# Side-chain swaps in a nanobody against a response regulator

The target was a response regulator transcription factor from *Gallaecimonas pentaromativorans*, possibly a single domain of it.

Target sequence: MSTPSLVAIVDDEAPIRAALNSLVRVLGYQAVEFDCAEAFLASAAYSHSQCQCLIVDVQMPGMSGLELLDKLKNEANPLPVIIISAHFESKTKQKPDGALCMLSKPFSAEQMIACLDEALSA

Starting nanobody, numbered sequentially: DVQLVESGGGLVQPGGSLRLSCAASESTSSLGSIAWYRQGPGEQRELVAVILSSDSTAYADSVKGRFTISRDNAKNMVYLLMSNLRPEDTAVYYCNRNIWGPWGQGTQVTVSS

Backbone model:
Amino acid sequence: MSTPSLVAIVDDEAPIRAALNSLVRVLGYQAVEFDCAEAFLASAAYSHSQCQCLIVDVQMPGMSGLELLDKLKNEANPLPVIIISAHFESKTKQKPDGALCMLSKPFSAEQMIACLDEALSA
Amino acid sequence: DVQLVESGGGLVQPGGSLRLSCAASESTSSLGSIAWYRQGPGEQRELVAVILSSDSTAYADSVKGRFTISRDNAKNMVYLLMSNLRPEDTAVYYCNRNIWGPWGQGTQVTVSS
Repeated sequence: MSTPSLVAIVDDEAPIRAALNSLVRVLGYQAVEFDCAEAFLASAAYSHSQCQCLIVDVQMPGMSGLELLDKLKNEANPLPVIIISAHFESKTKQKPDGALCMLSKPFSAEQMIACLDEALSA
Repeated sequence: DVQLVESGGGLVQPGGSLRLSCAASESTSSLGSIAWYRQGPGEQRELVAVILSSDSTAYADSVKGRFTISRDNAKNMVYLLMSNLRPEDTAVYYCNRNIWGPWGQGTQVTVSS
């Protein structure tokens, strides 16, 4: 309301990060981008709990999005996490334990907006 | 999935208006959620407006108060009404159901005096 919520975006592909950043900002939130999970973990967004939602891709060099999710779960971190994954990975059909949403690529703006509303409006 | 076709672009003077249209290339019962994007020369594609299935809308700060996204259910069309156009609005405009591709051909908007 008075201070826009901050959404962290972790994806190693710059065009995808840019698209997500643009959507998040259009919805009235702030966004911060990271090209890997390790960069997020080194940031104030993580260490000082400055973000209210994390969007993370499963397949990245280094720590995967699922490994990052498990780390947050093991810390009992209440940060809402939205997992995005490639079409092949979505064939497991189960939302990972601890994630708020899982979206398979390609996904619509409406699908991501619904996840963000749940993460940030509750 | 559904191929979308953009139209309505053109050359306009600063301060002018244009209405862009987004339609399915084949008959369909509903377009659902539609977003308009634009890409200027050498720039990344940016989202400028979105309309949800509920008809809720949102806009980028750079176009708020100047652009209006709307839906015509009778025609199964989504429009982007652009008013008070500025040279920085010059771009190819695309509509899409997804936050990235696949992309159509887009429609060129050129704002020049």

All structures and changes in binding here were computed, and none was measured.

## N98H

The N98H swap in CDR3 left the score essentially unchanged, so the starting design remained the incumbent. Asn98 had only grazed the target from Pro106 to Ala109, whereas histidine rested against Pro106 and Phe107. Binder Ser53 and Ile99 also gained hydrogen bonds, but these additions brought no clear advantage.

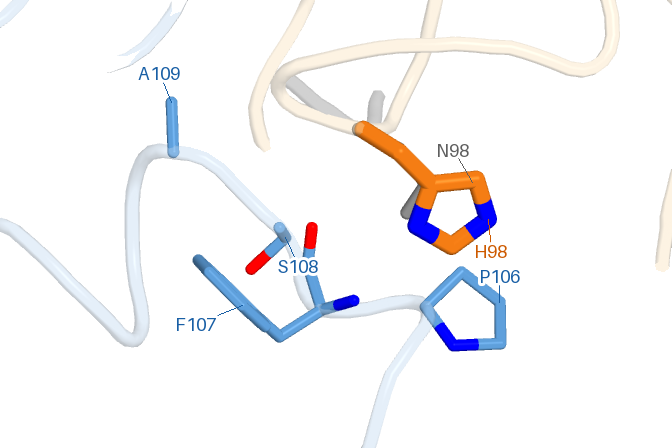
N98H beside target Pro106 to Ala109, with the old side chain gray, the new one orange and target residues blue. Only one of the repeated predictions is pictured each time, with dashes for its possible hydrogen bonds; a bond that most other predictions lack is treated as absent in the text.

## W100F

W100F, also in CDR3, was superior by the score and became the incumbent. Phenylalanine kept tryptophan's contacts with target Ile16, Lys105 and Phe107 and added Ala19 and Leu20. Binder Ile99 gained a backbone hydrogen bond to target Phe107. The smaller ring probably settled more easily into this largely hydrophobic patch.

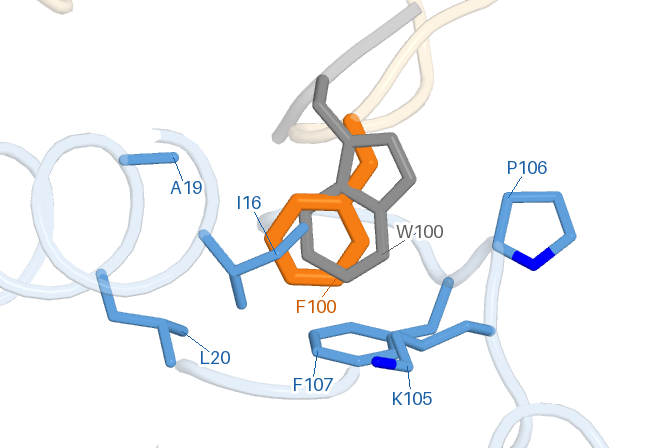
W100F among target Ile16, Ala19, Leu20, Lys105 and Phe107.

## I99L

Next door, I99L proved superior by the score and was carried forward with Phe100. Leucine traded target Ala109 for Leu23, keeping the Leu20 and Phe107 contacts and the backbone hydrogen bond. Moving the branch one carbon outward may have suited the target helix better.

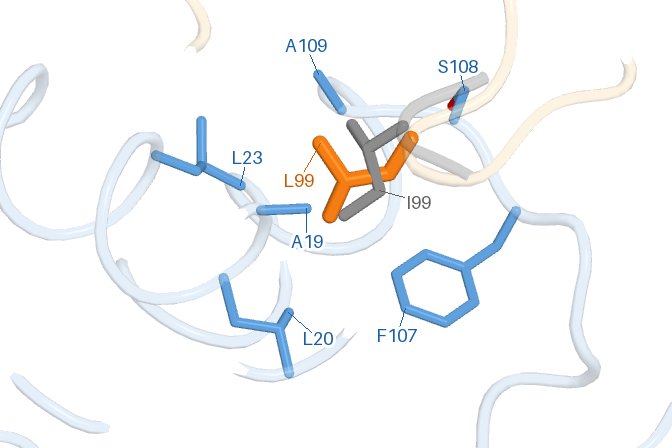
I99L with target Leu20, Leu23, Phe107 and Ala109.

## F100V

The F100V candidate scored about level with the incumbent and was not kept. Of phenylalanine's target partners, valine reached only Ile16. That such a loss was tolerated suggests W100F had helped more by removing bulk than by adding contacts.

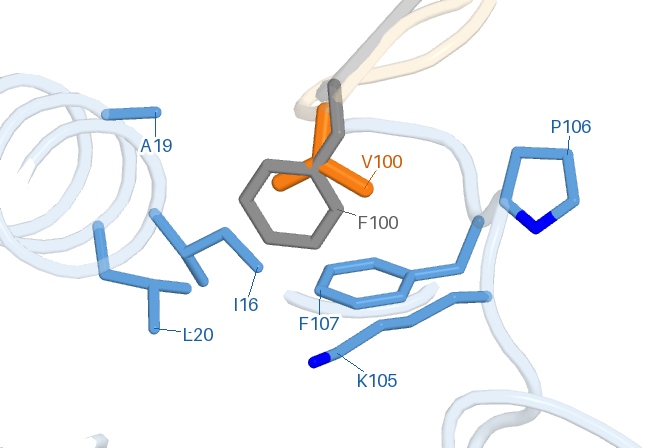
F100V facing target Ile16, Ala19, Leu20 and Phe107.

## Y59T

In CDR2, Y59T made no appreciable difference to the score, and tyrosine stayed. Both side chains merely brushed target Val26, so the aromatic ring seemed to contribute little to the interface.

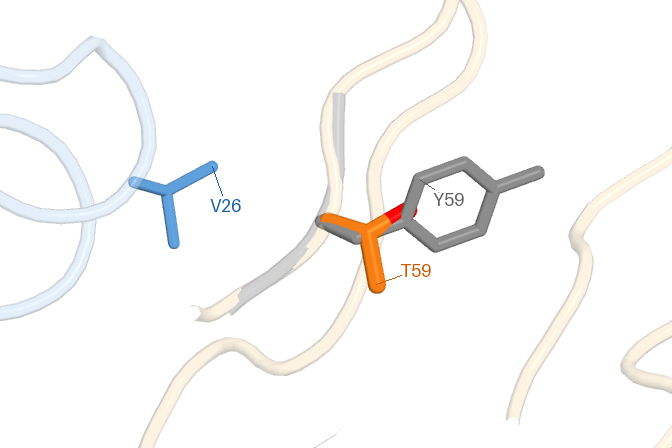
Y59T near target Val26.

## S33L

The CDR1 swap S33L was far inferior by the score. Serine had sat against target Glu110, but the leucine candidate could not be placed reliably on the target, leaving no contacts to interpret. A larger, nonpolar group beside that carboxylate may have been hard to accommodate.

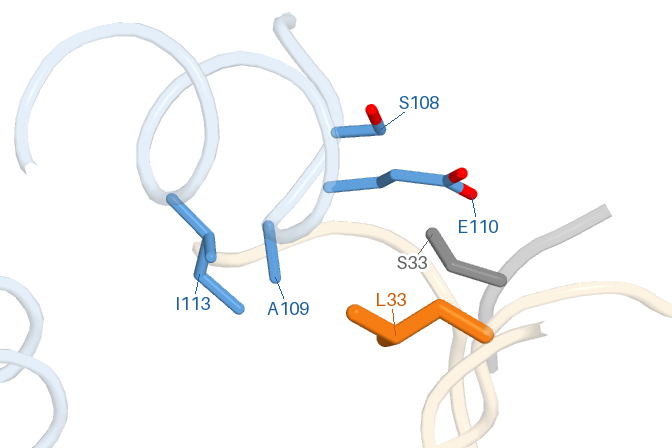
S33L with target Ser108, Ala109, Glu110 and Ile113.

## N98S

N98S gave a candidate inferior by the score. In this incumbent, Asn98 lay against target Pro106 and Phe107, while serine only skimmed those residues and Ser108. It was probably too short to support that loop.

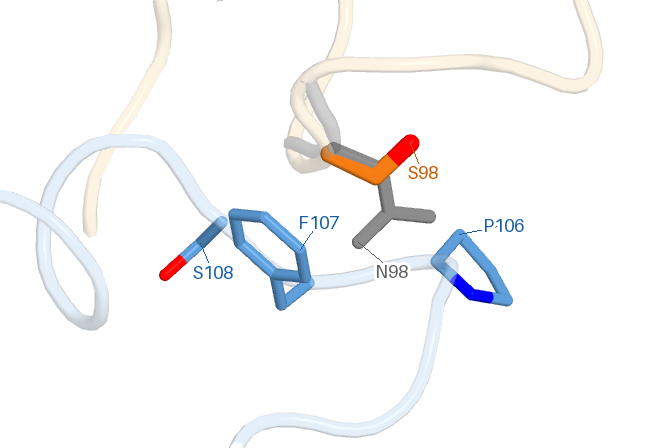
N98S alongside target Pro106, Phe107 and Ser108.

## F100W

Restoring tryptophan with F100W, now beside Leu99, was inferior by the score. Contacts with target Ala19 and Leu20 disappeared, and a regained backbone hydrogen bond between binder Arg97 and target Ala109 did not compensate. The indole again appeared too large for the site.

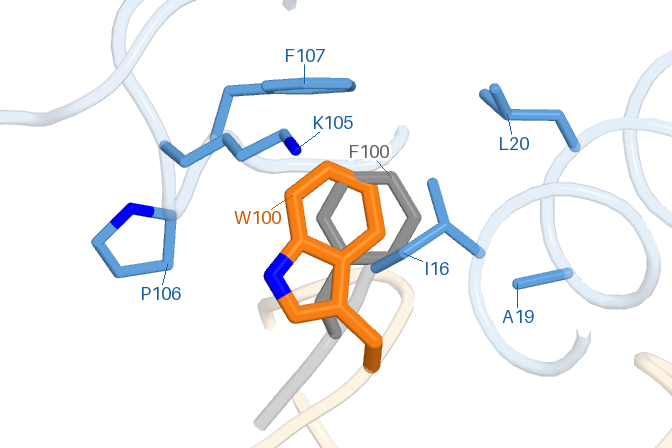
F100W among target Ile16, Ala19, Leu20, Lys105 and Phe107.

## Y59W

By the score, Y59W was inferior to the incumbent. Like tyrosine, tryptophan made only glancing contact with target Val26, but the binder's framework Gln44 lost its contact with target Ala18. The larger ring may have shifted the nanobody indirectly.

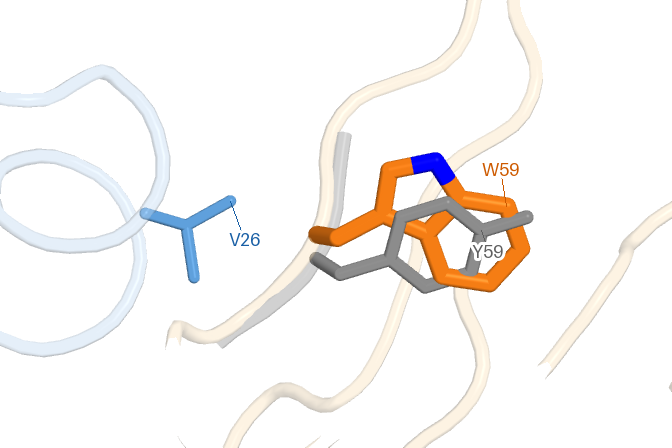
Y59W beside target Val26.

## S33F

S33F came out far inferior by the score. The ring touched target Ala109 as well as Glu110, but binder Leu47 exchanged its backbone hydrogen bond to target Ser22 for simple packing. Binder Leu52 and Asn98 lost target Glu110 and Pro106, respectively, although binder Leu99 gained Ala109. Bulk at position 33 apparently disturbed the wider interface.

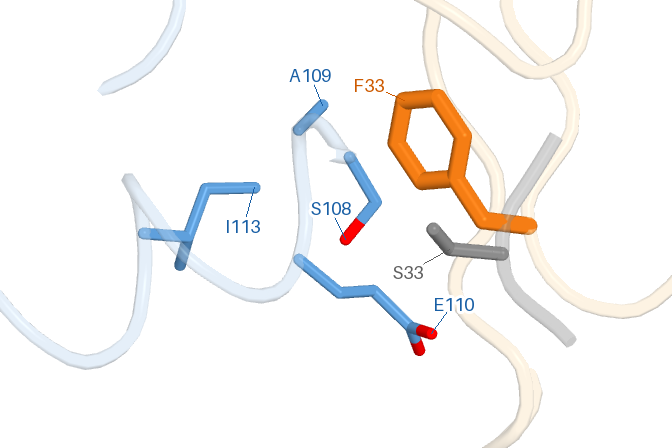
S33F with target Ser108, Ala109, Glu110 and Ile113.

## L52F

The CDR2 candidate L52F was inferior by the score. Leucine had leaned on target Glu110, whereas phenylalanine met Leu27 and Ile113 instead. Those are reasonable partners for an aromatic ring, so the contacts alone did not explain the decline.

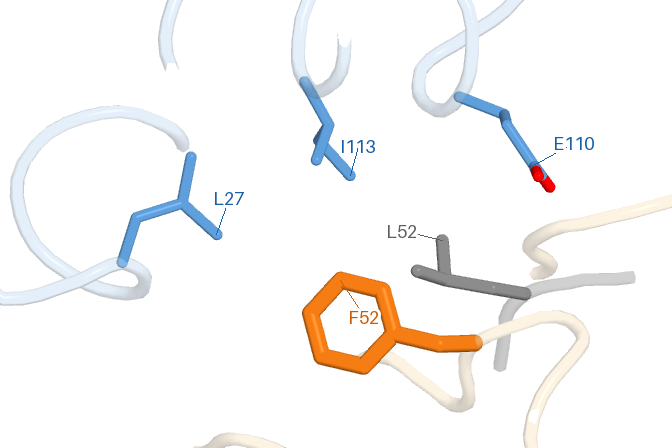
L52F near target Leu27, Glu110 and Ile113.

## S33G

S33G was on a par with the incumbent by the score, and serine was retained. Glycine replaced the packing against target Glu110 with a backbone hydrogen bond, and binder Arg97 bonded to the backbone of target Ala109. The serine hydroxyl thus seemed dispensable.

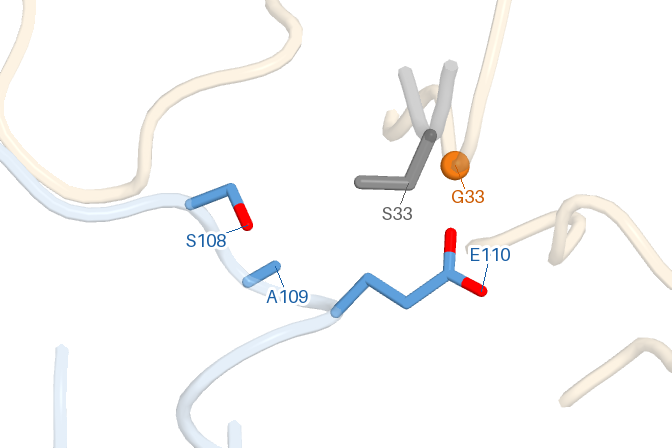
S33G beside target Ser108, Ala109 and Glu110.

## L52K

With L52K the score held roughly steady, and the incumbent stood. Lysine left target Glu110 for Ile113, with no salt bridge evident. Binder Ala58 reached target Val26 and binder Arg97 bonded to target Ala109, while binder Asn98 lost target Pro106. Since lysine gave up Glu110 without penalty, phenylalanine's trouble may have been its rigid bulk.

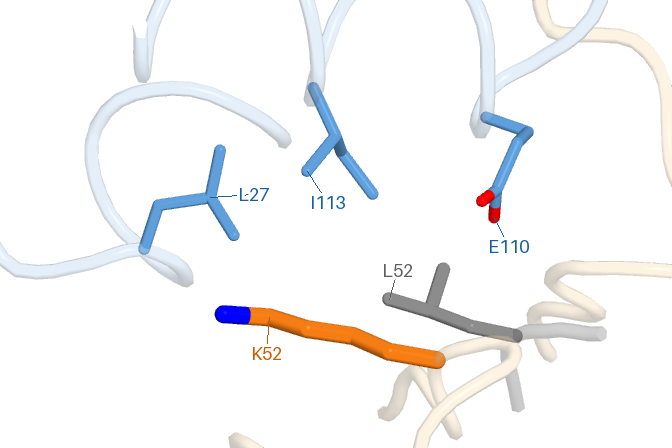
L52K with target Leu27, Glu110 and Ile113.

## S33H

The S33H candidate was far inferior by the score. Histidine kept the contact with target Glu110, hydrogen-bonded to it and reached Ser108, while binder Asn98 lost target Phe107. Even favorable polar chemistry seemed unable to offset a large side chain here.

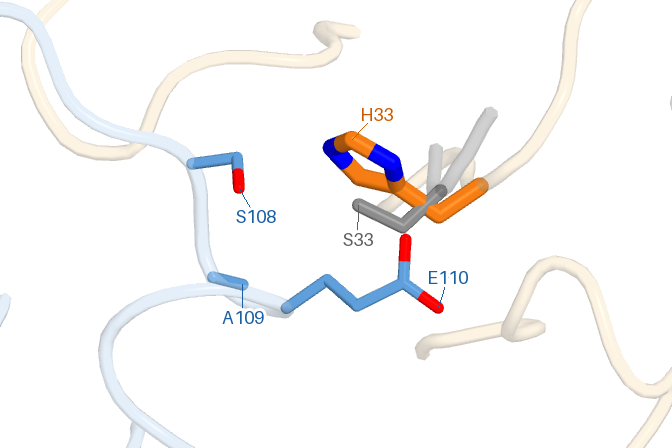
S33H facing target Ser108, Ala109 and Glu110.

## N98V

Back in CDR3, N98V proved far inferior by the score. Valine met target Pro106 and Phe107 just as asparagine had, so the contacts offered no explanation. One possibility is that a beta-branched residue strained the conformation of the binder's loop.

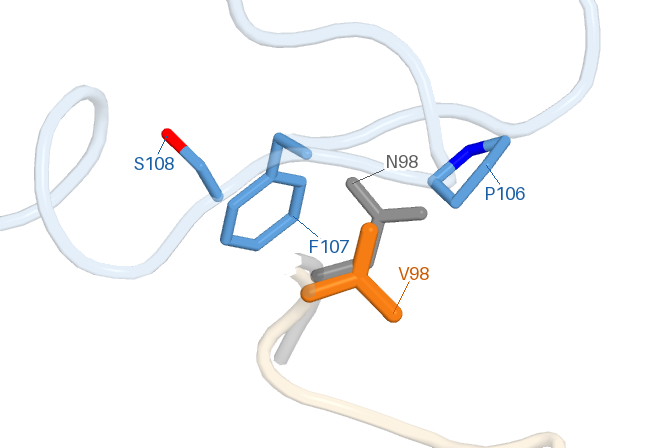
N98V beside target Pro106, Phe107 and Ser108.

## A58I

A58I, in CDR2, was superior by the score and joined Leu99 and Phe100 in the incumbent. Alanine had scarcely reached target Val26, whereas isoleucine extended to Leu27. Covering this hydrophobic part of the helix presumably outweighed the packing that binder Asn98 and Leu99 lost against target Phe107.

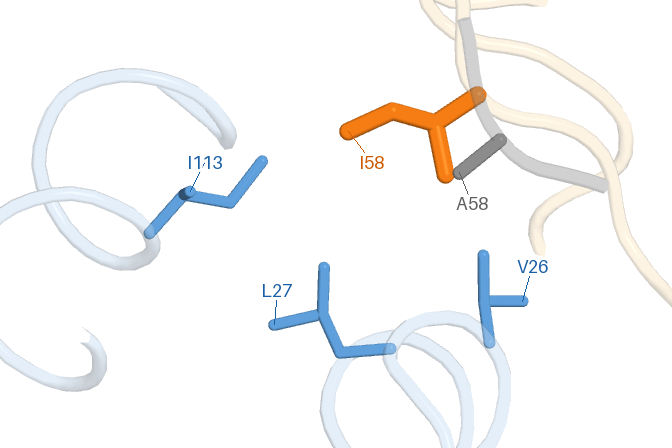
A58I with target Val26, Leu27 and Ile113.

## L99P

By the score, L99P was far inferior. Leucine had touched target Leu23 and formed a backbone hydrogen bond with Phe107, but proline did neither and met only Ser108. Proline lacks an amide hydrogen and restricts the backbone, either of which could have broken the pairing between the loops.

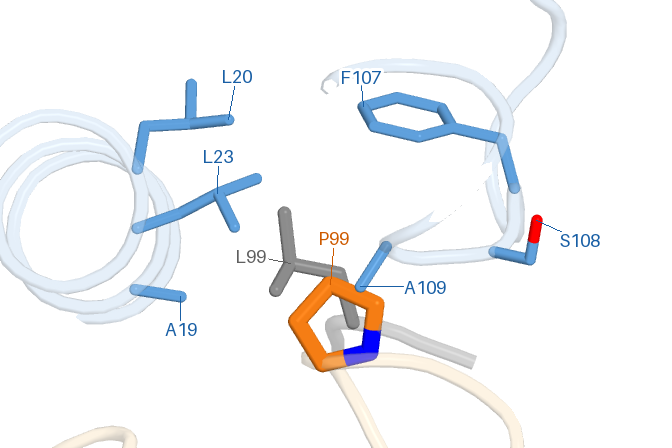
L99P among target Leu20, Leu23, Phe107 and Ser108.

## S33T

The S33T swap was inferior by the score and was dropped. Threonine preserved the contact with target Glu110 and added a hydrogen bond to it. Even one extra methyl group apparently crowded the site, though it cost less than leucine or the rings had.

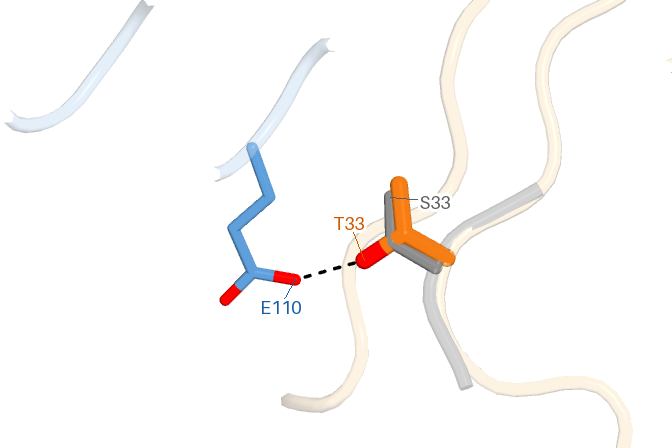
S33T beside target Glu110.

## A58I + I99L + W100F

The best design overall carried A58I + I99L + W100F. It was far superior to the start by the score, and its interface was predicted with confidence.

Final sequence: DVQLVESGGGLVQPGGSLRLSCAASESTSSLGSIAWYRQGPGEQRELVAVILSSDSTIYADSVKGRFTISRDNAKNMVYLLMSNLRPEDTAVYYCNRNLFGPWGQGTQVTVSS

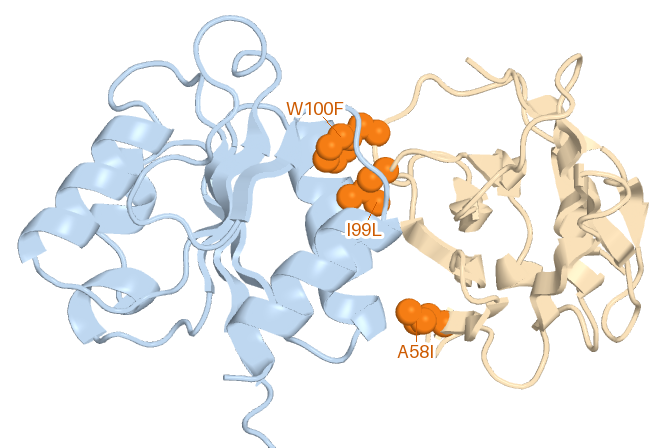
The whole final complex, with the target pale blue, the binder pale orange and the side chains changed by A58I + I99L + W100F as orange spheres.

## What the predictions favored

The predictions favored moderately sized hydrophobic side chains along the target's helical face from Ile16 to Leu27. Binder Phe100 covered target Ile16, Ala19 and Leu20, binder Leu99 met target Leu23, and binder Ile58 reached target Leu27. The nanobody's framework also took part, though it was never varied: Gln44 touched target Ala18, and Leu47 lay against target Leu23 and Val26 while its backbone bonded to Ser22.

Along the target's loop and the helix after it, the modelled interface relied on backbone pairing and a close fit. Binder position 99 needed a backbone able to bond to target Phe107, and position 98 did best with asparagine or histidine beside target Pro106. Around target Glu110, which binder Ser53 hydrogen-bonded, the preference was for serine or glycine at binder position 33 and leucine or lysine at 52.

In the binder, the predictions argued against anything larger than serine at 33, proline at 99, valine or serine at 98, phenylalanine at 52, and tryptophan at 59 or 100. An extra contact or hydrogen bond was not by itself enough to improve predicted binding, and size and shape appeared to matter more.